# Shaping a minibinder for a YgaB-like protein

The target is a YgaB-like protein from Bacillales, or possibly one domain of it. Its binding site runs along helices and mixes hydrophobic side chains with glutamines and charged residues.

Target sequence: MAVFEELVGRQMKIMDKLLALQSDIERCQEFEKTLTALGEMEELEALQKEIACKKRELDEIQELFQKQTKQVIMTFQKLEEPSSL

The binder has 69 residues and meets the site with two helices.

Starting sequence: MKSEKKKERRERIREALREMREWLELLLELLKEAKINEDTDSAYWRKADKVTDRIEELLKILIEIFKEL

Predicted complex (target, then binder):
């Protein structure tokens, strides 16, 4: 199993997801301002629920990012140790 | 809510993740070169340790930014 290279690949995907979700929330919040100004209340309410859902996803991705970063560091440090066999 | 502080926080996250990607790519390059060189010495691994130290520093920075939410 190529554990370290796979972990780094997963880490970069998590970082991409974090950046993408951050940008998506920012874009949705710009739409929120527009809908508020137009008085489109049904669409505004639906958008606000979507933003809340994306913020919960962001919290989950942030936690996963922290855990995976620590695992990347730990796995690399194990490569520095003599074989456990 | 103060939109300028949220923009600044998001930009700090983007910058830290950009740097972390660069260091992760360097770790992969270092490991690849270590596999090519059958006799990898401790100086090579100490160089890689400095890279992992920086990644850990970036993680601590990001954790503090996340707490500001």
């Amino acid at each position: 199993m190529a554990v370290f290279e796979e972990l780094v690949g997963r880490q970069m995907k998590i970082m991409d997801k974090l950046l993408a979700l951050q940008s998506d929330i920012e874009r949705c919040q710009e739409f929120e301002k527009t809908l508020t100004a137009l008085g489109e209340m049904e669409e505004l309410e639906a958008l606000q629920k979507e933003i809340a859902c994306k913020k919960r996803e962001l919290d989950e991705i942030q936690e996963l990012f922290q855990k995976q970063t620590k695992q990347v560091i730990m796995t690399f440090q194990k490569l520095e140790e003599p074989s456990s066999l | 809510m103060k939109s300028e502080k949220k923009k600044e926080r998001r930009e700090r996250i983007r910058e830290a993740l950009r740097e972390m990607r660069e260091w992760l790519e360097l770790l992969l390059e270092l490991l690849k070169e270590a596999k090519i060189n059958e006799d990898t010495d401790s100086a090579y691994w100490r160089k890689a340790d400095k890279v992992t130290d920086r990644i850990e520093e970036l993680l601590k920075i990001l954790i503090e930014i996340f707490k500001e939410l």

Every complex here is a computed model, and every outcome is a prediction rather than a measurement. Edits are always in the binder, and each mutant is compared with the parent sequence, the best design so far.

## The hydrophobic face and its polar rim

What happens with Glu25Asp and Leu28Gln in the first helix? This mutant is predicted to bind far worse. In the parent sequence, Glu25 rests against target Met12, and Leu28 against target Glu5 and Val8. No reliable complex emerges, perhaps because shortening one side chain and making the other polar leaves this patch poorly covered.

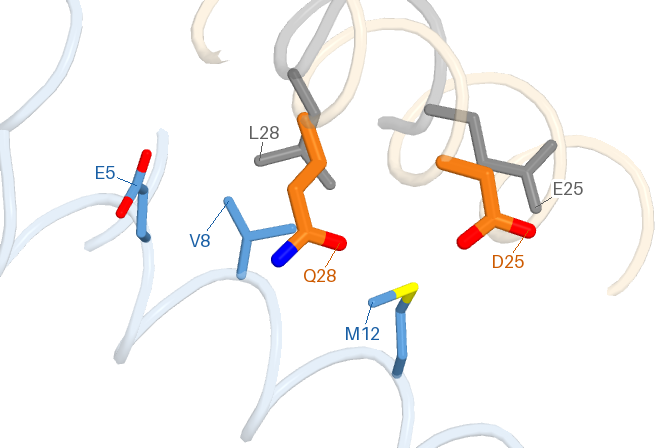
Leu28Gln and Glu25Asp near target Glu5, Val8 and Met12, with old side chains gray, new ones orange and target residues blue. Here and below, any dashes link polar atoms that lie close in one sampled model; the text follows the consensus of the predictions, so the two can differ.

How does Leu28Phe fare with Ile55Ala in the second helix? It comes out far behind in the prediction, and its placement is uncertain. Phenylalanine may crowd the space beside target Val8, while alanine may fall short of target Ile73, which Ile55 touches. Either could be responsible.

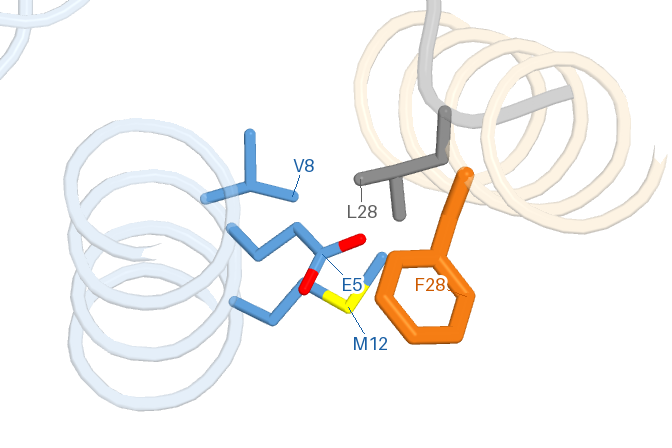
Leu28Phe beside target Glu5, Val8 and Met12.

What about Arg10Asn with Phe66Arg, one on each helix? The pair is inferior by the score. Arg10 lies against target Gln22 and forms a salt bridge with target Glu26, while Phe66 covers target Gln62, Phe65 and Gln66. The edits remove that charge pair and an aromatic ring, but the model is too uncertain to show what replaces them.

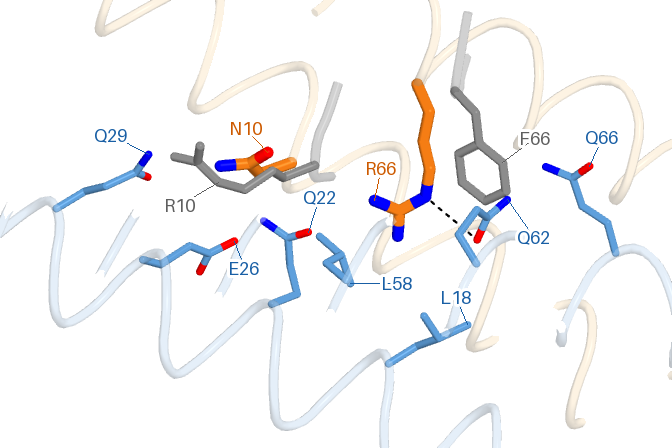
Phe66Arg and Arg10Asn among target Gln22, Glu26, Gln62 and Gln66.

Where do Arg14Tyr and Leu27Val lead? Predicted binding is worse. On the first helix, Arg14 touches target Leu19 and pairs with target Glu26, and Leu27 reaches target Phe4 and Phe76. Tyrosine lacks the charge and valine is shorter, so both are plausible causes, though there is no dependable structure to check.

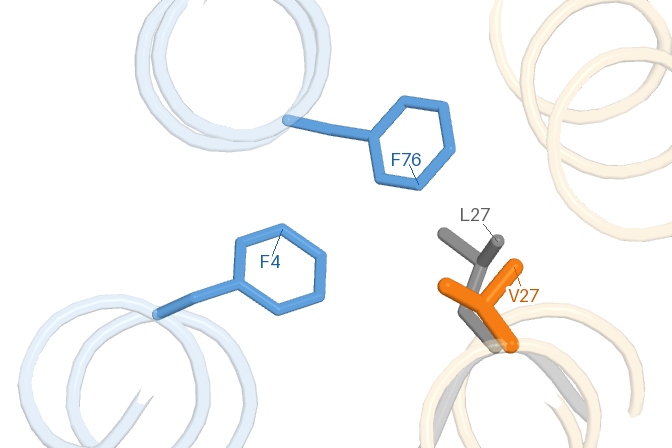
Leu27Val beside target Phe4 and Phe76.

What if Arg10Asn is paired with Glu56Leu? This mutant is predicted to bind better and becomes the parent sequence. Asn10 replaces the salt bridge with hydrogen bonds to target Gln22 and Glu26. On the second helix, Leu56 keeps the contact with target Ile73, which binder Thr52 now touches too. Leucine probably suits that nonpolar neighbor better than glutamate does, although neither edit is tested alone.

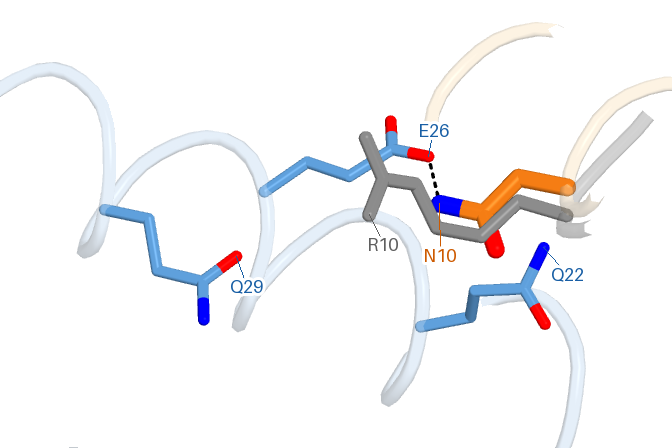
Arg10Asn beside target Gln22, Glu26 and Gln29.

## The second helix and its neighbors

What do Ile63Lys and Phe66Arg do near the binder's C-terminus? They leave it far inferior by the score. Position 63 trades contact with target Gln66 for a salt bridge to target Glu63. Arg66 hydrogen-bonds to target Gln62, but both it and binder Leu17 are now out of contact with target Phe65, and binder Arg14 leaves target Leu19. The new polar links apparently fail to repay the lost packing.

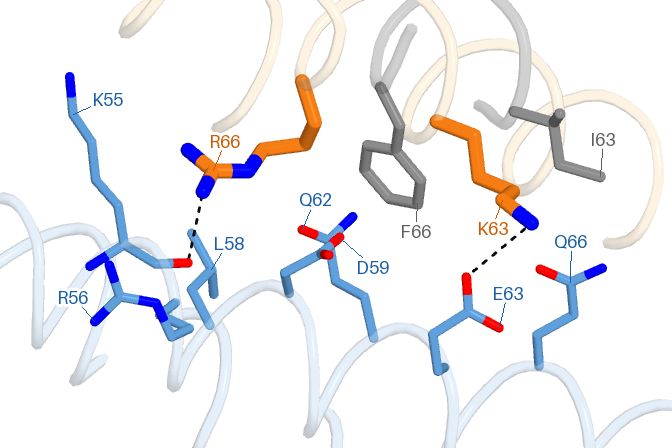
Phe66Arg and Ile63Lys near target Leu58, Gln62, Glu63 and Gln66.

How do Leu31Ile and Leu59Gln compare with the parent sequence? They come out about level in the prediction and are not kept. Ile31, on the first helix, retains leucine's contacts with target Phe4, Phe76 and Leu79. Gln59 stays against target Gln66 and Thr69 but loses target Phe65 and Lys70, suggesting that this position tolerates a polar side chain.

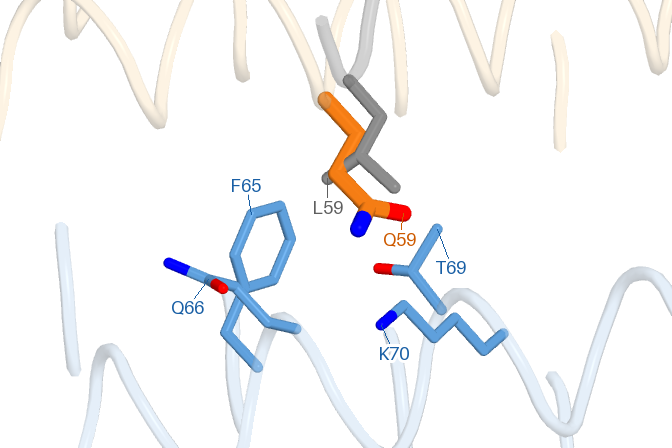
Leu59Gln among target Phe65, Gln66, Thr69 and Lys70.

What follows when Arg21Ile and Asp49Asn remove a charge from each helix? The mutant is predicted to bind worse. Arg21 touches target Met12 and forms a salt bridge with target Asp16, whereas Asp49 sits near the like-charged target Glu80. The edited binder docks differently, with Ile21 on target Ile73 and Asn49 hydrogen-bonded to target Gln22 and Glu26. The lost bridge may help set the usual orientation.

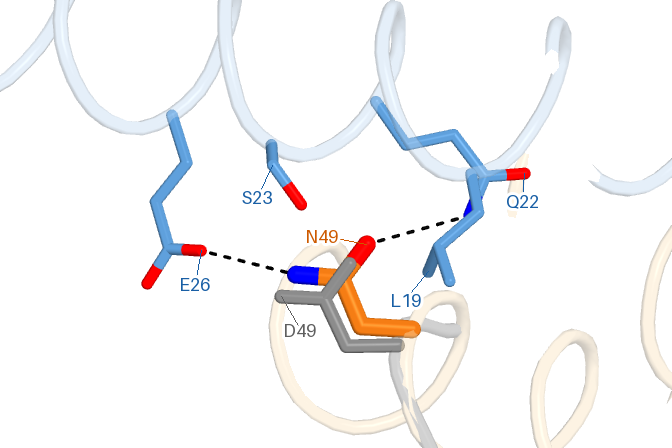
Asp49Asn near target Leu19, Gln22, Ser23 and Glu26, with the old binder superimposed on the new pose.

And two tyrosines, Asn10Tyr and Ile63Tyr? Together they fall far behind in the prediction. Tyr10 lies against target Leu19, Gln22 and Ser23, without asparagine's hydrogen bonds to target Gln22 and Glu26. Tyr63 touches target Gln66, as isoleucine does. The cost could lie in the missing bonds or in the added bulk at position 63.

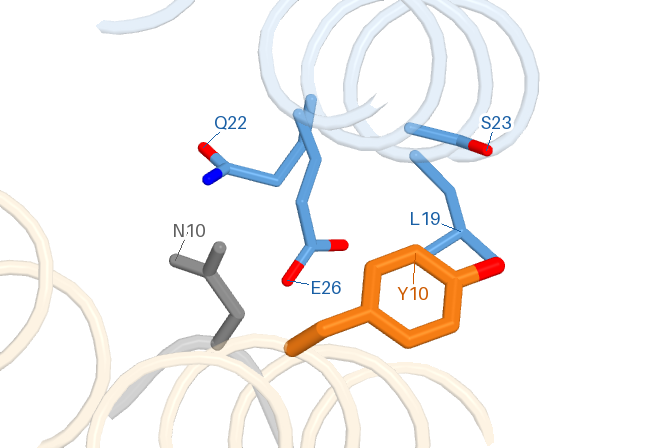
Asn10Tyr beside target Leu19, Gln22, Ser23 and Glu26.

What comes of combining Leu59Gln and Ile63Lys? The result is superior by the score, and both edits carry forward. Gln59 gives up target Phe65 and Lys70 but hydrogen-bonds to the backbone of target Gln66, a residue that position 63 still touches. Polar side chains may suit this edge, though each edit has already appeared with another partner and brought no gain.

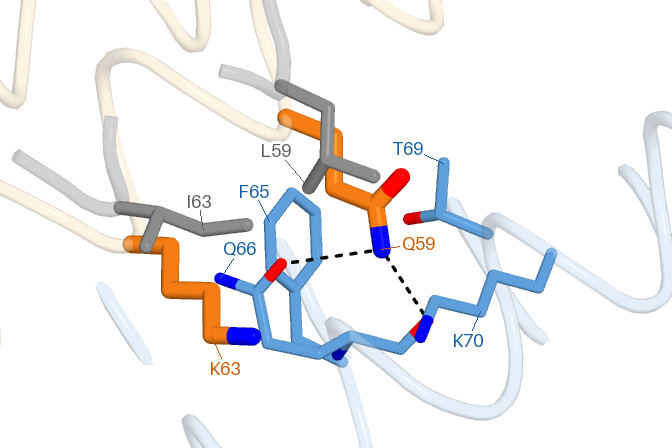
Leu59Gln and Ile63Lys near target Phe65, Gln66, Thr69 and Lys70.

How does the second helix take Leu56Ile and Leu62Phe? Predicted binding gets worse. The two positions still meet target Ile73 and Phe65, respectively, but binder Thr52 loses target Ile73, and binder Lys7 nears the like-charged target Lys33. The new shapes may fit less snugly, although these small shifts explain little.

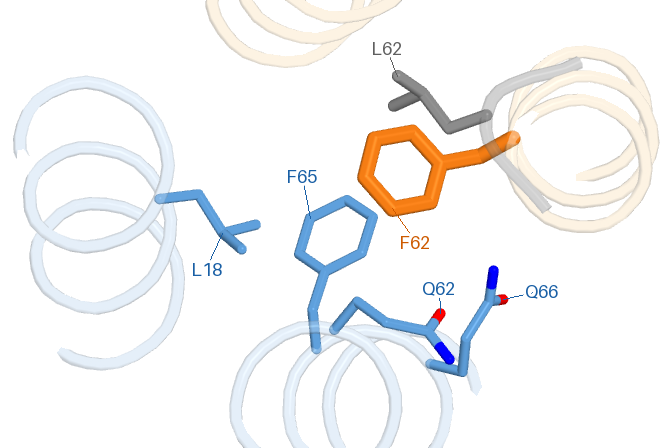
Leu62Phe among target Leu18, Gln62, Phe65 and Gln66.

What is the effect of Leu27Tyr with Leu56Lys? This mutant is far inferior by the score and cannot be placed reliably. Leu27 normally meets target Phe4 and Phe76, and Leu56 meets target Ile73. A larger, hydroxyl-bearing ring and a charged amine are probably hard to accommodate against those nonpolar surfaces.

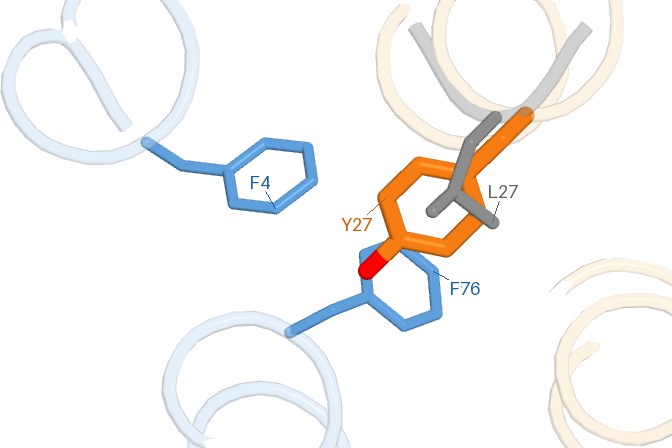
Leu27Tyr near target Phe4 and Phe76, with the mutant superimposed on the parent sequence's pose.

## Around the target's Gln22

What do Ser3Asp and Asn10Tyr do early in the first helix? They come out ahead in the prediction and join the parent sequence. Asp3 turns a hydrogen bond with target Lys33 into a salt bridge. Tyr10 loses the hydrogen bond to target Glu26 but still lies against it, with a backbone hydrogen bond involving target Gln22 and a further bond to target Gln29. This differs from tyrosine's earlier placement, so its value seems to depend on the surrounding sequence.

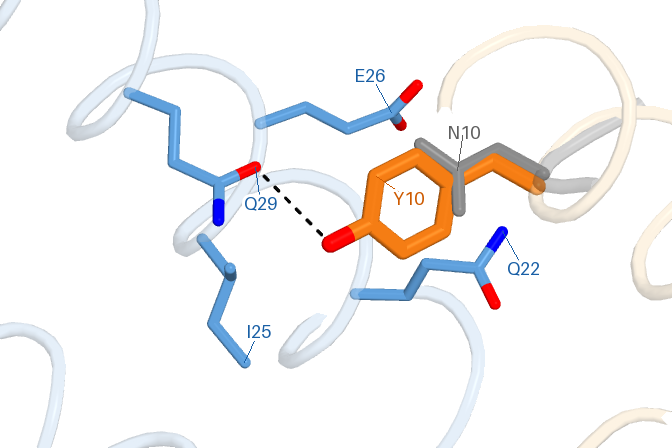
Asn10Tyr among target Gln22, Ile25, Glu26 and Gln29.

How about Leu17Phe with Phe66Arg? Predicted binding is essentially unchanged, so the parent sequence stays. Phe17 meets the same target residues as leucine: Met15, Leu18, Leu19 and Phe65. Arg66 adds hydrogen bonds to target Gln22 and Gln62. Losses elsewhere may offset them, as binder Leu24 leaves target Met15 and binder Gln59 loses a hydrogen bond to target Gln66.

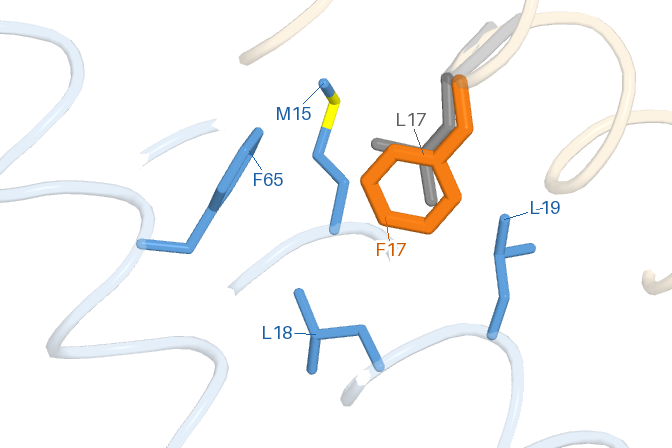
Leu17Phe among target Met15, Leu18, Leu19 and Phe65.

And when Phe66Arg comes with Leu62Val? The mutant is predicted to bind better, and both edits are kept. Where Phe66 touches only target Gln62, Arg66 also reaches target Leu58 and hydrogen-bonds to target Gln22 and Gln62. Val62 stays on target Phe65, joined by binder Gln59, which loses its backbone bond to target Gln66. The smaller valine may help the helix settle, but the two contributions cannot be separated.

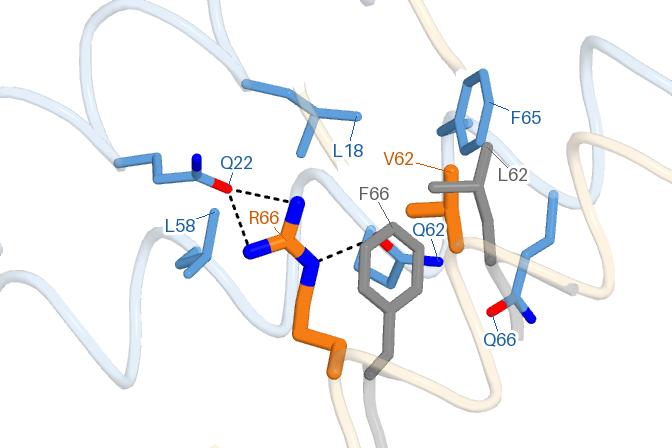
Phe66Arg and Leu62Val near target Gln22, Leu58, Gln62 and Phe65.

## The edges of the interface

What happens with Arg9Ile and Trp45Phe? The mutant comes out far behind in the prediction. Position 9 has no stable target contact in either form. On the second helix, Trp45 spans target Phe76 and Glu80, but Phe45 reaches only the glutamate. Binder Leu24 and Val62 also lose target Met12 and Phe65, respectively. The smaller ring is a likely cause, though an indirect effect of Ile9 remains possible.

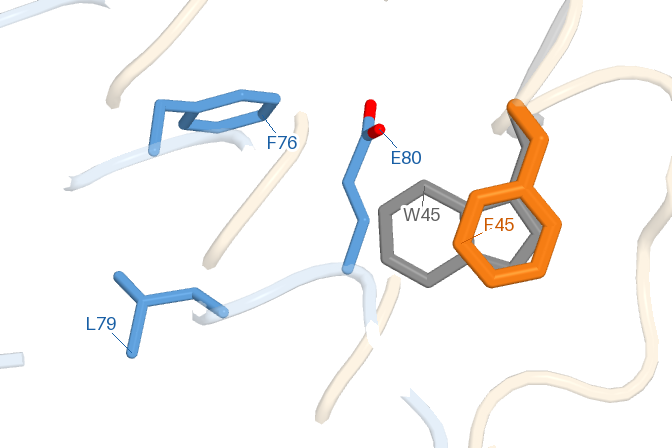
Trp45Phe beside target Phe76, Leu79 and Glu80.

How does the reversal Tyr10Asn fare with the loop edit Thr40Met? Predicted binding is far worse. Asn10 hydrogen-bonds to target Gln22 and Gln29 but lacks tyrosine's packing against the former. Met40 reaches target Met1, where threonine has no lasting contact. Meanwhile binder Arg14, Leu17 and Leu27 lose target Leu19, Phe65 and Phe4, respectively, and other contacts form, suggesting an unfavorable shift along the first helix.

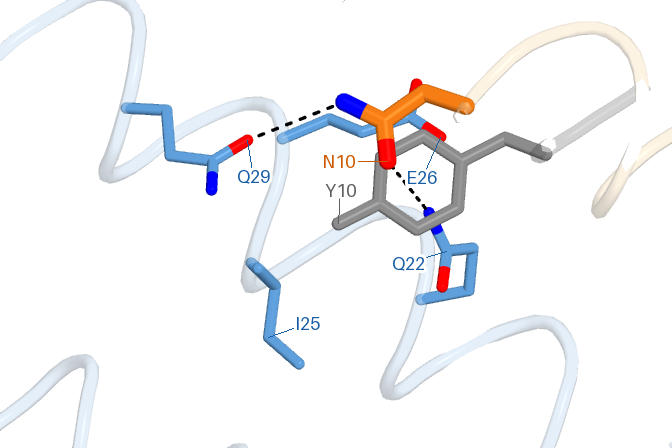
Tyr10Asn among target Gln22, Ile25, Glu26 and Gln29.

## The interface as a whole

The best design carries Ser3Asp, Arg10Tyr, Glu56Leu, Leu59Gln, Leu62Val, Ile63Lys and Phe66Arg. It is predicted to bind far better than the starting sequence, and its interface is modeled with confidence.

Final sequence: MKDEKKKERYERIREALREMREWLELLLELLKEAKINEDTDSAYWRKADKVTDRILELQKIVKEIRKEL

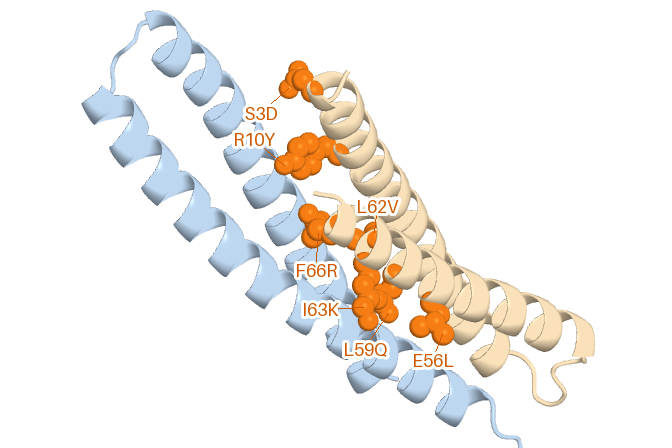
The final complex, with the target pale blue, the binder pale orange and side chains that differ from the start as orange spheres.

The predictions favor a hydrophobic stripe on the binder's first helix. Leu17, Met20 and Leu24 gather around target Met15, while Leu27, Leu28 and Leu31 surround target Phe4. On the second helix, they favor the large ring of Trp45 against target Phe76, aliphatic side chains at 55 and 56 against target Ile73, and a compact one at 62 against target Phe65.

Around this core, the favored side chains have polar partners. Binder Asp3, Arg14 and Arg21 pair with target Lys33, Glu26 and Asp16, respectively. Binder Tyr10 and Arg66 hydrogen-bond to the target's glutamines, and binder Gln59 and Lys63 lie against target Gln66.

The predictions argue against mutants that put polar groups at binder positions 27, 28 or 56, shrink 45 or 55, or remove the arginines at 14 or 21. These lessons all come from paired edits, and context matters: Tyr10, Lys63 and Arg66 each appear in the best design and also in a mutant predicted to bind far worse than its parent sequence.